Client: The target is NTP pyrophosphohydrolase from Actinomycetes: MMETEWAPALTINGETSYEAKHECKIGFERTLERMDGESLHSLVLWHYPADEEFASPDYLDQYLQCAGTAERLTIEFRYTRSDGTYVHFVLCREEPEGDETSAIHPRYPSIQVYPEDVWTAAEAAPIFDYYAREVMIPDWVLGREIEM

The starting minibinder is: MSELEKLLEELMELRNSKTSRKVVKMSNPSDVSSSSDEALVVNVDPSGGYRKERVPKSESRKRKREERKKGGIIADAPYSFAFYDQLIKLIEQ

Co-folded model of the target and the binder:
């Protein structure tokens, strides 16, 4: 039985995409700590088949993404089912206690989050490290669906 | 307000209307199917024009790849931060 091997890639600020070998080697905390909402304000971590040449992000059927600053990040996960339908989640620590939301960052005023949806770089790092390596979300993470 | 700003507002309103408060474990993603068989695909060209169309979800991935090869930015239900960043940049120039 043969299994497709996957290689990790990053897209930063919606512009630059590259193979994430260095980031996987040293751990994602270093990269996430550099997020300031200005020069580095979003990351999309995705995978492509390891036996293919790296190219533009045509493999964005599944990804883990974050936006904001090292002190205040939202993290989202998206995948595509075999029937072509999409599932998209906001990662969260627990069910929201209240109804009040706030913008994750002034750059994204429409991306509204509950307090339970907010992560620091240190908290986000193990999720990104696991996803980069395993192509899976850790089993202790919760999510709230954005219906597609 | 520019056409792209109107598009951004429309997409943000769509996202907000679709967001659930219900929490699930990520190891057991929701089995609930989409309420629609169609996806909204948005093609934004470098000059700032755009087109919207609804396509069957089974076709949307292929359509997005083909339109992307033509140089536009493409989204179905605009939840990718890469798409938002590209759209914001076009609005700001």
């Amino acid at each position: 039985m043969m299994e497709t091997e996957w290689a990790p890639a990053l897209t930063i600020n919606g512009e630059t995409s590259y193979e994430a070998k260095h980031e996987c080697k040293i751990g994602f905390e270093r990269t996430l700590e550099r997020m300031d909402g200005e020069s580095l304000h979003s990351l999309v971590l995705w995978h492509y088949p390891a036996d293919e040449e790296f190219a533009s992000p045509d493999y964005l059927d599944q990804y883990l993404q974050c936006a904001g600053t090292a002190e205040r990040l939202t993290i989202e996960f998206r995948y595509t089912r075999s029937d072509g339908t999409y599932v998209h989640f906001v990662l969260c620590r627990e069910e929201p206690e209240g109804d009040e939301t706030s913008a994750i960052h002034p750059r994204y005023p429409s991306i509204q989050v509950y307090p339970e949806d907010v992560w620091t770089a240190a908290e986000a790092a193990p999720i990104f490290d696991y996803y980069a390596r395993e192509v899976m979300i850790p089993d202790w993470v919760l999510g709230r669906e954005i219906e597609m | 307000m520019s056409e792209l700003e109107k598009l951004l507002e429309e997409l943000m309103e769509l996202r907000n209307s679709k967001t659930s408060r219900k929490v699930v474990k990520m190891s057991n993603p929701s089995d609930v199917s989409s309420s629609s068989d169609e996806a909204l695909v948005v093609n934004v060209d470098p000059s700032g024009g755009y087109r919207k169309e609804r396509v069957p979800k089974s076709e949307s991935r292929k359509r997005k790849r083909e339109e992307r090869k033509k140089g536009g930015i493409i989204a179905d239900a605009p939840y990718s931060f890469a798409f938002y960043d590209q759209l914001i940049k076009l609005i700001e120039q």

Consultant: Every structure and binding effect here is computed rather than measured.

Client: What does Met12→His do in the binder?

Consultant: It is predicted to be harmless. Histidine rests against the target's Ser110 just as methionine does, and the starting design remains the reference.

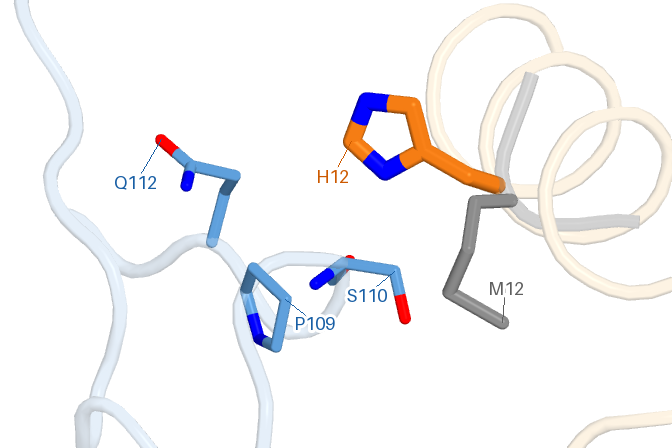
Met12→His, with the old side chain gray, the new one orange, and target Pro109, Ser110 and Gln112 blue. The close-ups each come from a single predicted structure, whose polar contacts are dashed; the text goes by what most predictions agree on, which may be fewer bonds.

Client: And Ser80→Trp?

Consultant: By the model, binding is less likely. This loop serine only grazes target Tyr63 and Gln65, whereas tryptophan presses against Val44, Leu60 and Tyr63. Despite the added contact, its bulk may fit poorly.

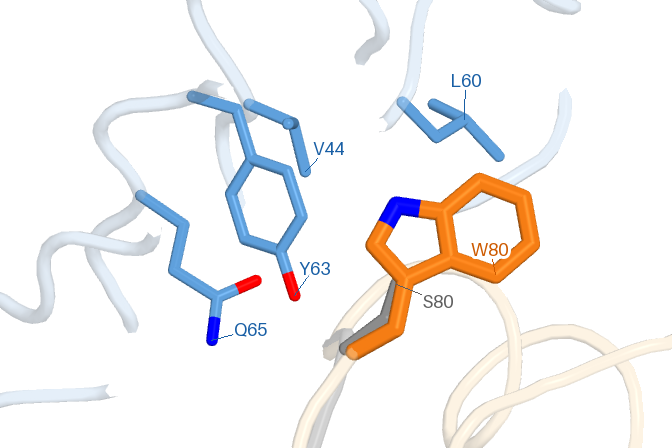
Ser80→Trp beside target Val44, Leu60, Tyr63 and Gln65.

Client: What about Arg21→Phe with Phe81→Glu?

Consultant: The pair is predicted to be very harmful, leaving no reliable binding arrangement. In the reference, Arg21 forms a salt bridge with target Asp99 and hydrogen bonds to Tyr114 and the backbone of Pro96 and Gly98, none of which a phenyl ring can make. Glu81 would also put negative charge beside target Glu76. Either could be responsible.

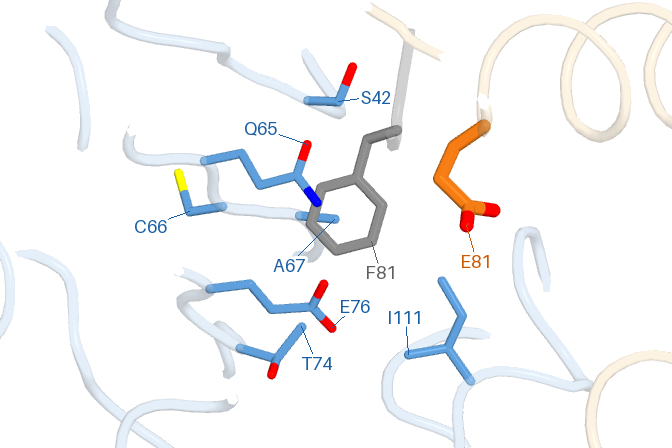
Phe81→Glu overlaid on the reference pose, near target Gln65, Glu76 and Ile111.

Client: Arg68→His with Ala82→Arg?

Consultant: Binding is far less likely by the model, which cannot place the binder with confidence. Both original helix residues only skim the target, Arg68 at Pro57 and Asp58, Ala82 at Thr11, Gly14 and Val44. Arginine may lack room at 82, but the pair doesn't establish that.

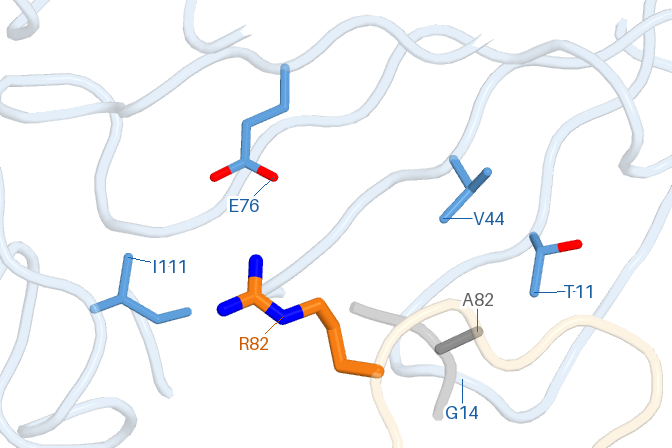
Ala82→Arg overlaid on the reference pose, near target Thr11, Gly14 and Val44.

Client: How does Lys18→Leu with Phe81→Tyr fare?

Consultant: It is predicted to be very harmful, and no dependable complex emerges. Lys18, in the first helix, lies against target Glu147 and shares a backbone hydrogen bond with it. Leucine removes a positive charge near that acid, while tyrosine adds a hydroxyl to a closely surrounded ring. Both could matter.

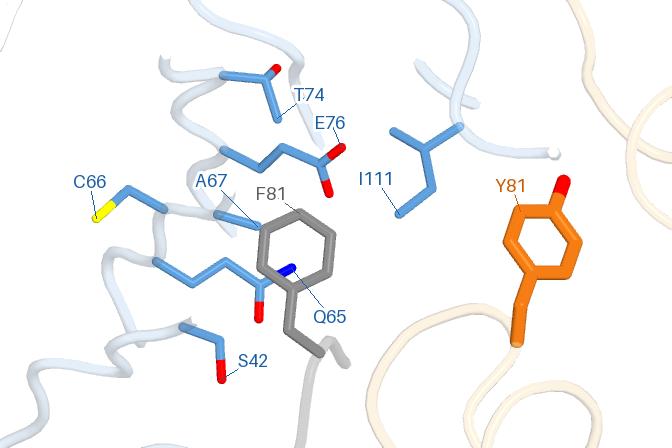
Phe81→Tyr overlaid on the reference pose, among target Gln65, Ala67 and Glu76.

Client: And Phe81→Trp alone?

Consultant: This replacement is predicted to be very helpful and becomes the reference. From the third helix, tryptophan keeps the contacts with target Gln65, Cys66, Ala67 and Ile111, and trades Thr74 and Glu76 for Ser42 and Tyr108. The larger ring may fill the site better in this design.

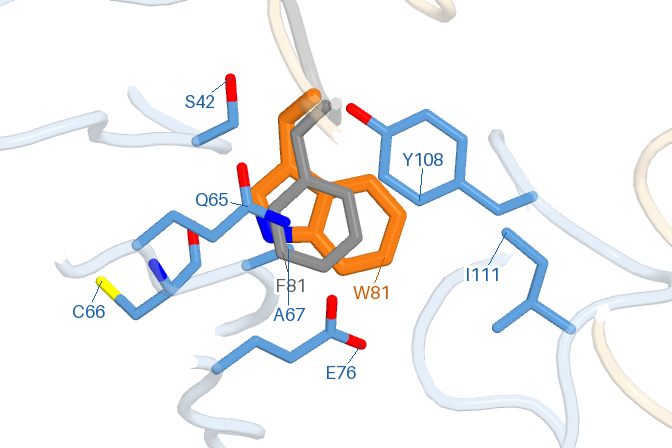
Phe81→Trp among target Ser42, Gln65, Tyr108 and Ile111.

Client: What does Arg15→Met do?

Consultant: By the model, it makes binding far less likely, with no trustworthy placement. Arg15, in the first helix, pairs with target Glu76 and lies along Ile111, Ile146 and Met148. Methionine is long but uncharged, which suggests the salt bridge matters.

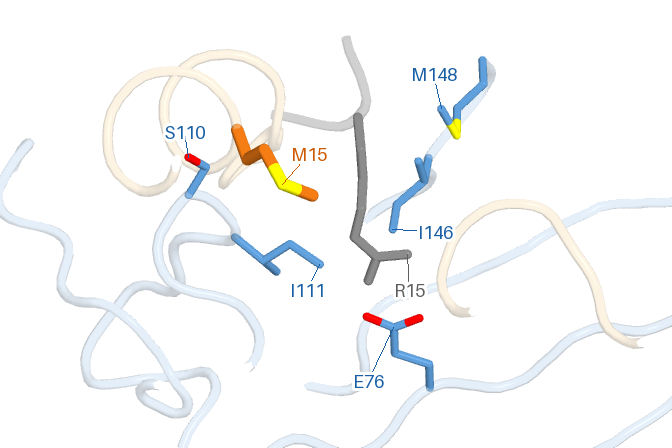
Arg15→Met overlaid on the reference pose, near target Glu76, Ile111 and Ile146.

Client: Val24→Leu with Tyr84→Ile?

Consultant: This step is predicted to be very harmful, and the docking becomes uncertain. In the reference, loop residue Val24 touches target Phe89 and bonds backbone to backbone with Gly143, while Tyr84 leans on target Tyr108. Crowding the loop or losing the aromatic contact could explain it.

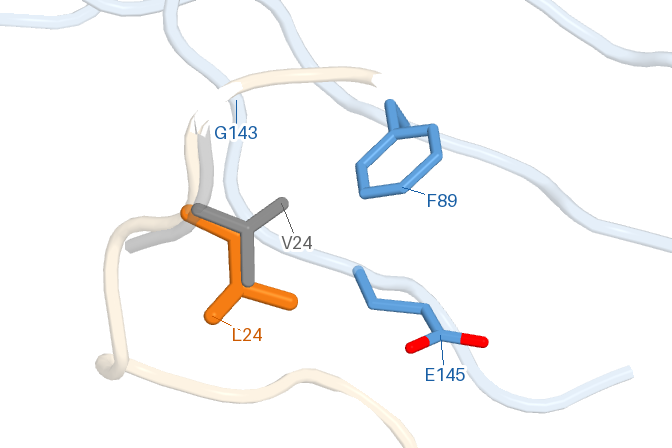
Val24→Leu beside target Phe89, Gly143 and Glu145.

Client: What about Leu11→Trp with Met26→Leu?

Consultant: Together they are predicted to be harmful. Leu11 brushes target Met148, and tryptophan finds no lasting partner. Leu26 keeps most of methionine's hydrophobic contacts, including target Phe77, Phe89 and Ile137, and loses packing with Val141 but retains the backbone bond. The cost can't be assigned to either.

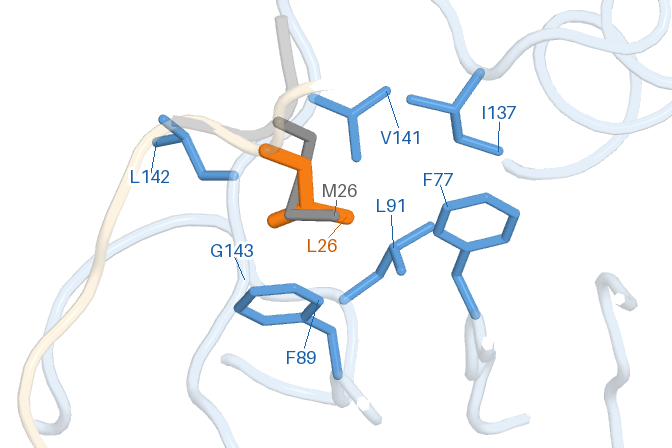
Met26→Leu among target Phe77, Phe89, Ile137 and Val141.

Client: Ser27→Ala with Lys64→Leu?

Consultant: That design is much less likely to bind, by the model. Alanine touches target Asp139 as serine does. Lys64, in the second helix, just reaches target Asp58, Leu60 and Asp61, while leucine holds no contact. Lost attraction to those acids may contribute, but the contacts hardly explain so large an effect.

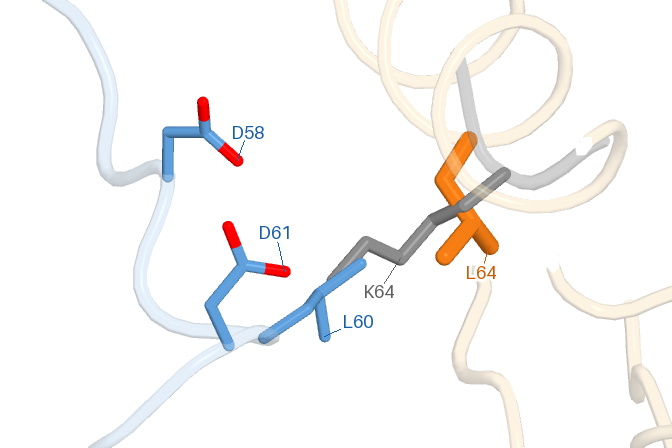
Lys64→Leu near target Asp58, Leu60 and Asp61.

Client: And Glu9→Tyr with Arg15→Pro?

Consultant: They are predicted to be very harmful, giving no credible complex. Glu9 has no stable target partner. Proline at 15 removes the salt bridge to target Glu76 and may distort the first helix, so it is a plausible cause, though not isolated.

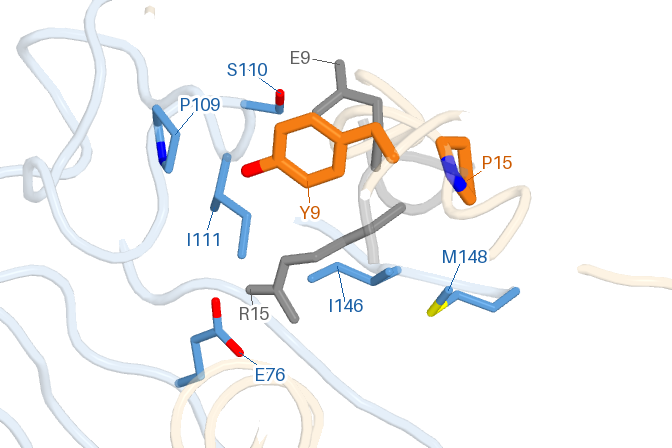
Arg15→Pro and Glu9→Tyr overlaid on the reference pose, with target Glu76, Ser110 and Ile146.

Client: What about Met26→Leu with Tyr79→Ser?

Consultant: By the model, binding is more likely, and both replacements join Trp81 in the reference. Leu26 occupies methionine's hydrophobic site and also reaches target Leu91. Ser79 keeps the backbone bond to target Gln65 but gives up tyrosine's packing on Tyr86, His88, Ile146 and Met148. Elsewhere, binder Arg65 gains a salt bridge to target Asp58, so the smaller loop residue may let the binder settle differently. Leu26 also appears in a harmful pair, and neither replacement earns sole credit.

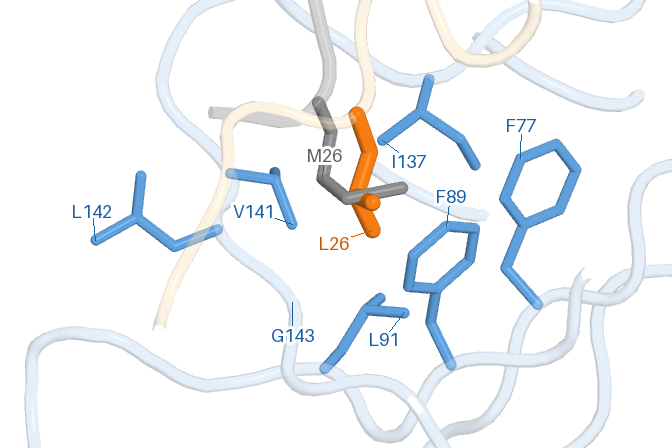
Met26→Leu among target Phe77, Phe89, Leu91 and Leu142.

Client: Leu14→Ala with Ser60→Arg?

Consultant: This pair is predicted to be very harmful. Alanine loses leucine's contact with target Met148. Ser60 has no steady partner, and arginine only skirts target Glu52, Asp58 and Tyr59. Hydrophobic packing seems to be lost for little return.

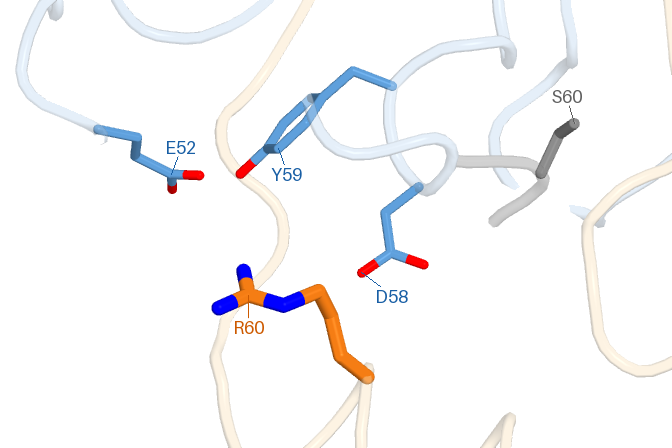
Ser60→Arg near target Glu52, Asp58 and Tyr59, with the old binder overlaid on the new pose.

Client: And Ser33→Val with Trp81→Phe?

Consultant: The step is predicted to be helpful, and both carry into the reference. Loop position 33 grazes target Glu145 before and after. Phenylalanine regains target Thr74 and Glu76 and releases Ser42 and Tyr108. Given tryptophan's earlier advantage, either valine supplies the gain or the preferred ring depends on the surrounding design; the contacts don't settle it.

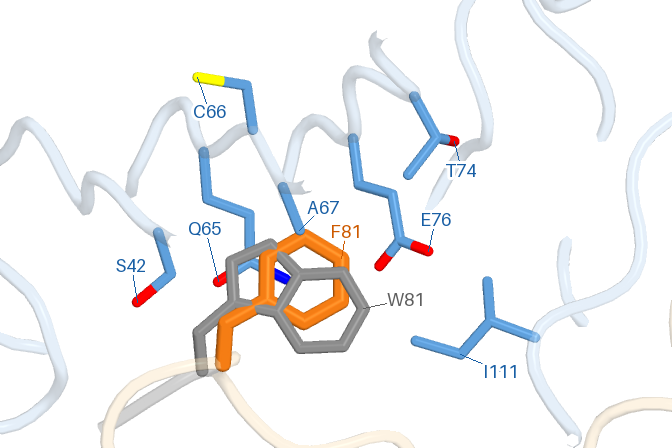
Trp81→Phe among target Gln65, Thr74, Glu76 and Ile111.

Client: Ser35→Val with Phe81→Tyr?

Consultant: Binding becomes far less likely, by the model. Valine loses the loop serine's hydrogen bond to target Glu145 and its contact with Glu147. Tyrosine keeps the ring's contacts and adds others, including a hydrogen bond to target Glu76. Both pairs containing Tyr81 fare badly, hinting that burying its hydroxyl is costly, but neither isolates it.

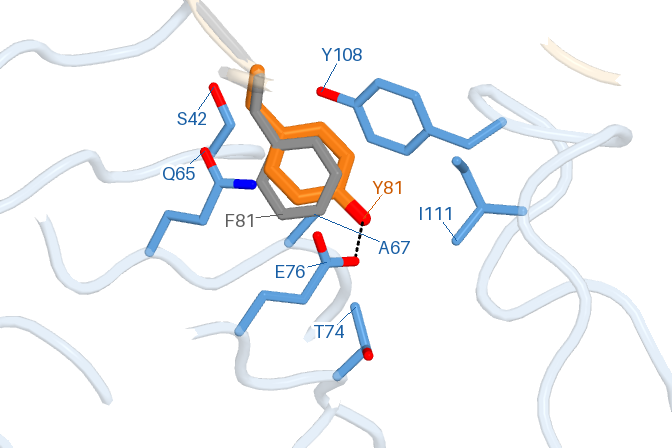
Phe81→Tyr among target Ser42, Glu76 and Tyr108.

Client: What does Arg68→Trp with Pro78→Leu do?

Consultant: It is predicted to be harmful. Leucine preserves proline's contacts with target Arg78, His88, Ile146 and Met148. Tryptophan touches target Asp58, but the salt bridges to that acid from binder Arg68 and Arg65 both disappear. Lost charge pairing or a looser loop could be the reason.

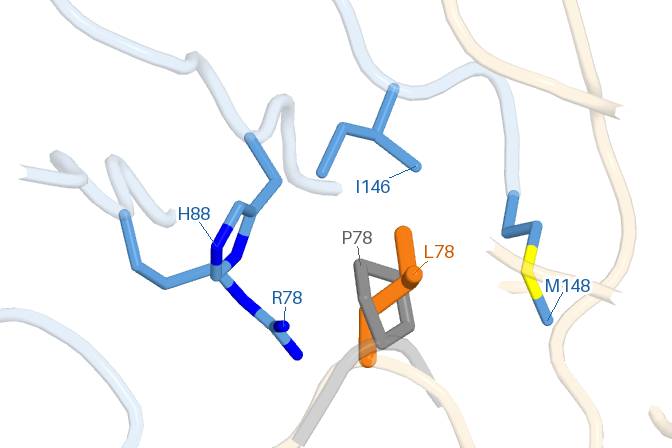
Pro78→Leu beside target Arg78, His88, Ile146 and Met148.

Client: And Ser27→Thr?

Consultant: By the model, binding is about as likely, so the reference stands. Either small side chain rests on target Asp139. Neighboring binder Leu26 loses its backbone bond to target Val141 without evident cost.

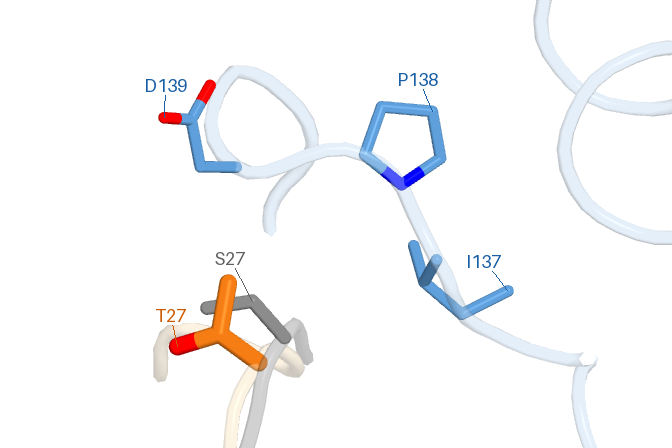
Ser27→Thr beside target Ile137, Pro138 and Asp139.

Client: Met12→Val with Ser80→Asp?

Consultant: These are predicted to be harmless, and the reference is unchanged. Valine keeps methionine's contacts with target Ser110 and Ile111. Aspartate, like serine, touches target Tyr63 and bonds to it through the backbone, which may explain the tolerance.

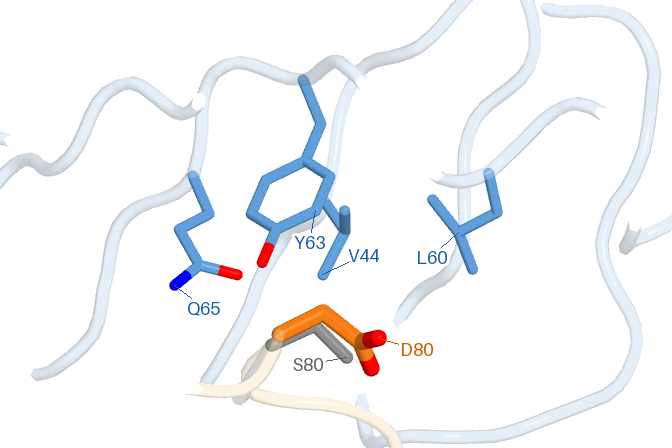
Ser80→Asp beside target Val44, Leu60, Tyr63 and Gln65.

Client: Which design is best overall?

Consultant: The one carrying Met26→Leu, Ser33→Val and Tyr79→Ser, with Phe81 restored. By the model, it is far more likely to bind than the start. Its sequence is: MSELEKLLEELMELRNSKTSRKVVKLSNPSDVVSSSDEALVVNVDPSGGYRKERVPKSESRKRKREERKKGGIIADAPSSFAFYDQLIKLIEQ

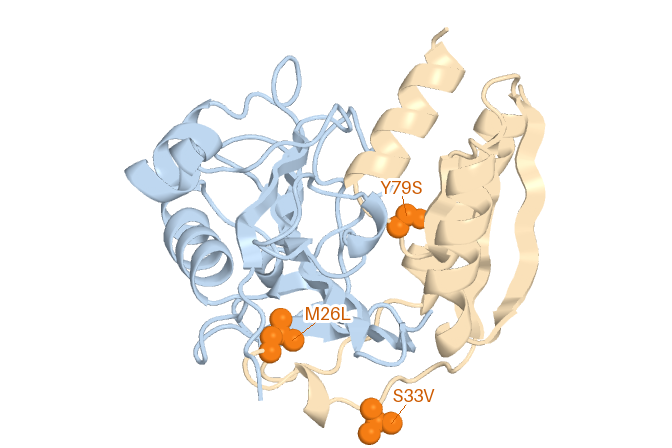
The final complex, with the target pale blue, the binder pale orange, and side chains that differ from the start as orange spheres.

Client: What does this target want from a binder?

Consultant: The predictions favor phenylalanine or tryptophan at binder position 81, against target Gln65, Cys66, Ala67 and Ile111, and arginine at 15, paired with target Glu76. The best design also has Val24 and Leu26 covering the hydrophobic patch around target Phe89. On the weaker evidence of paired replacements, the predictions favor keeping Leu14 on target Met148, Ser35 bonded to target Glu145, and Arg21 and Arg68 facing target Asp99 and Asp58, respectively.

Binder positions 12 and 27 tolerate some variation, and 79 needs no ring. The predictions argue against a bulky residue at 80, losing arginine at 15 and, less certainly, glutamate or tyrosine at 81 or removing positive charge near the target's acids.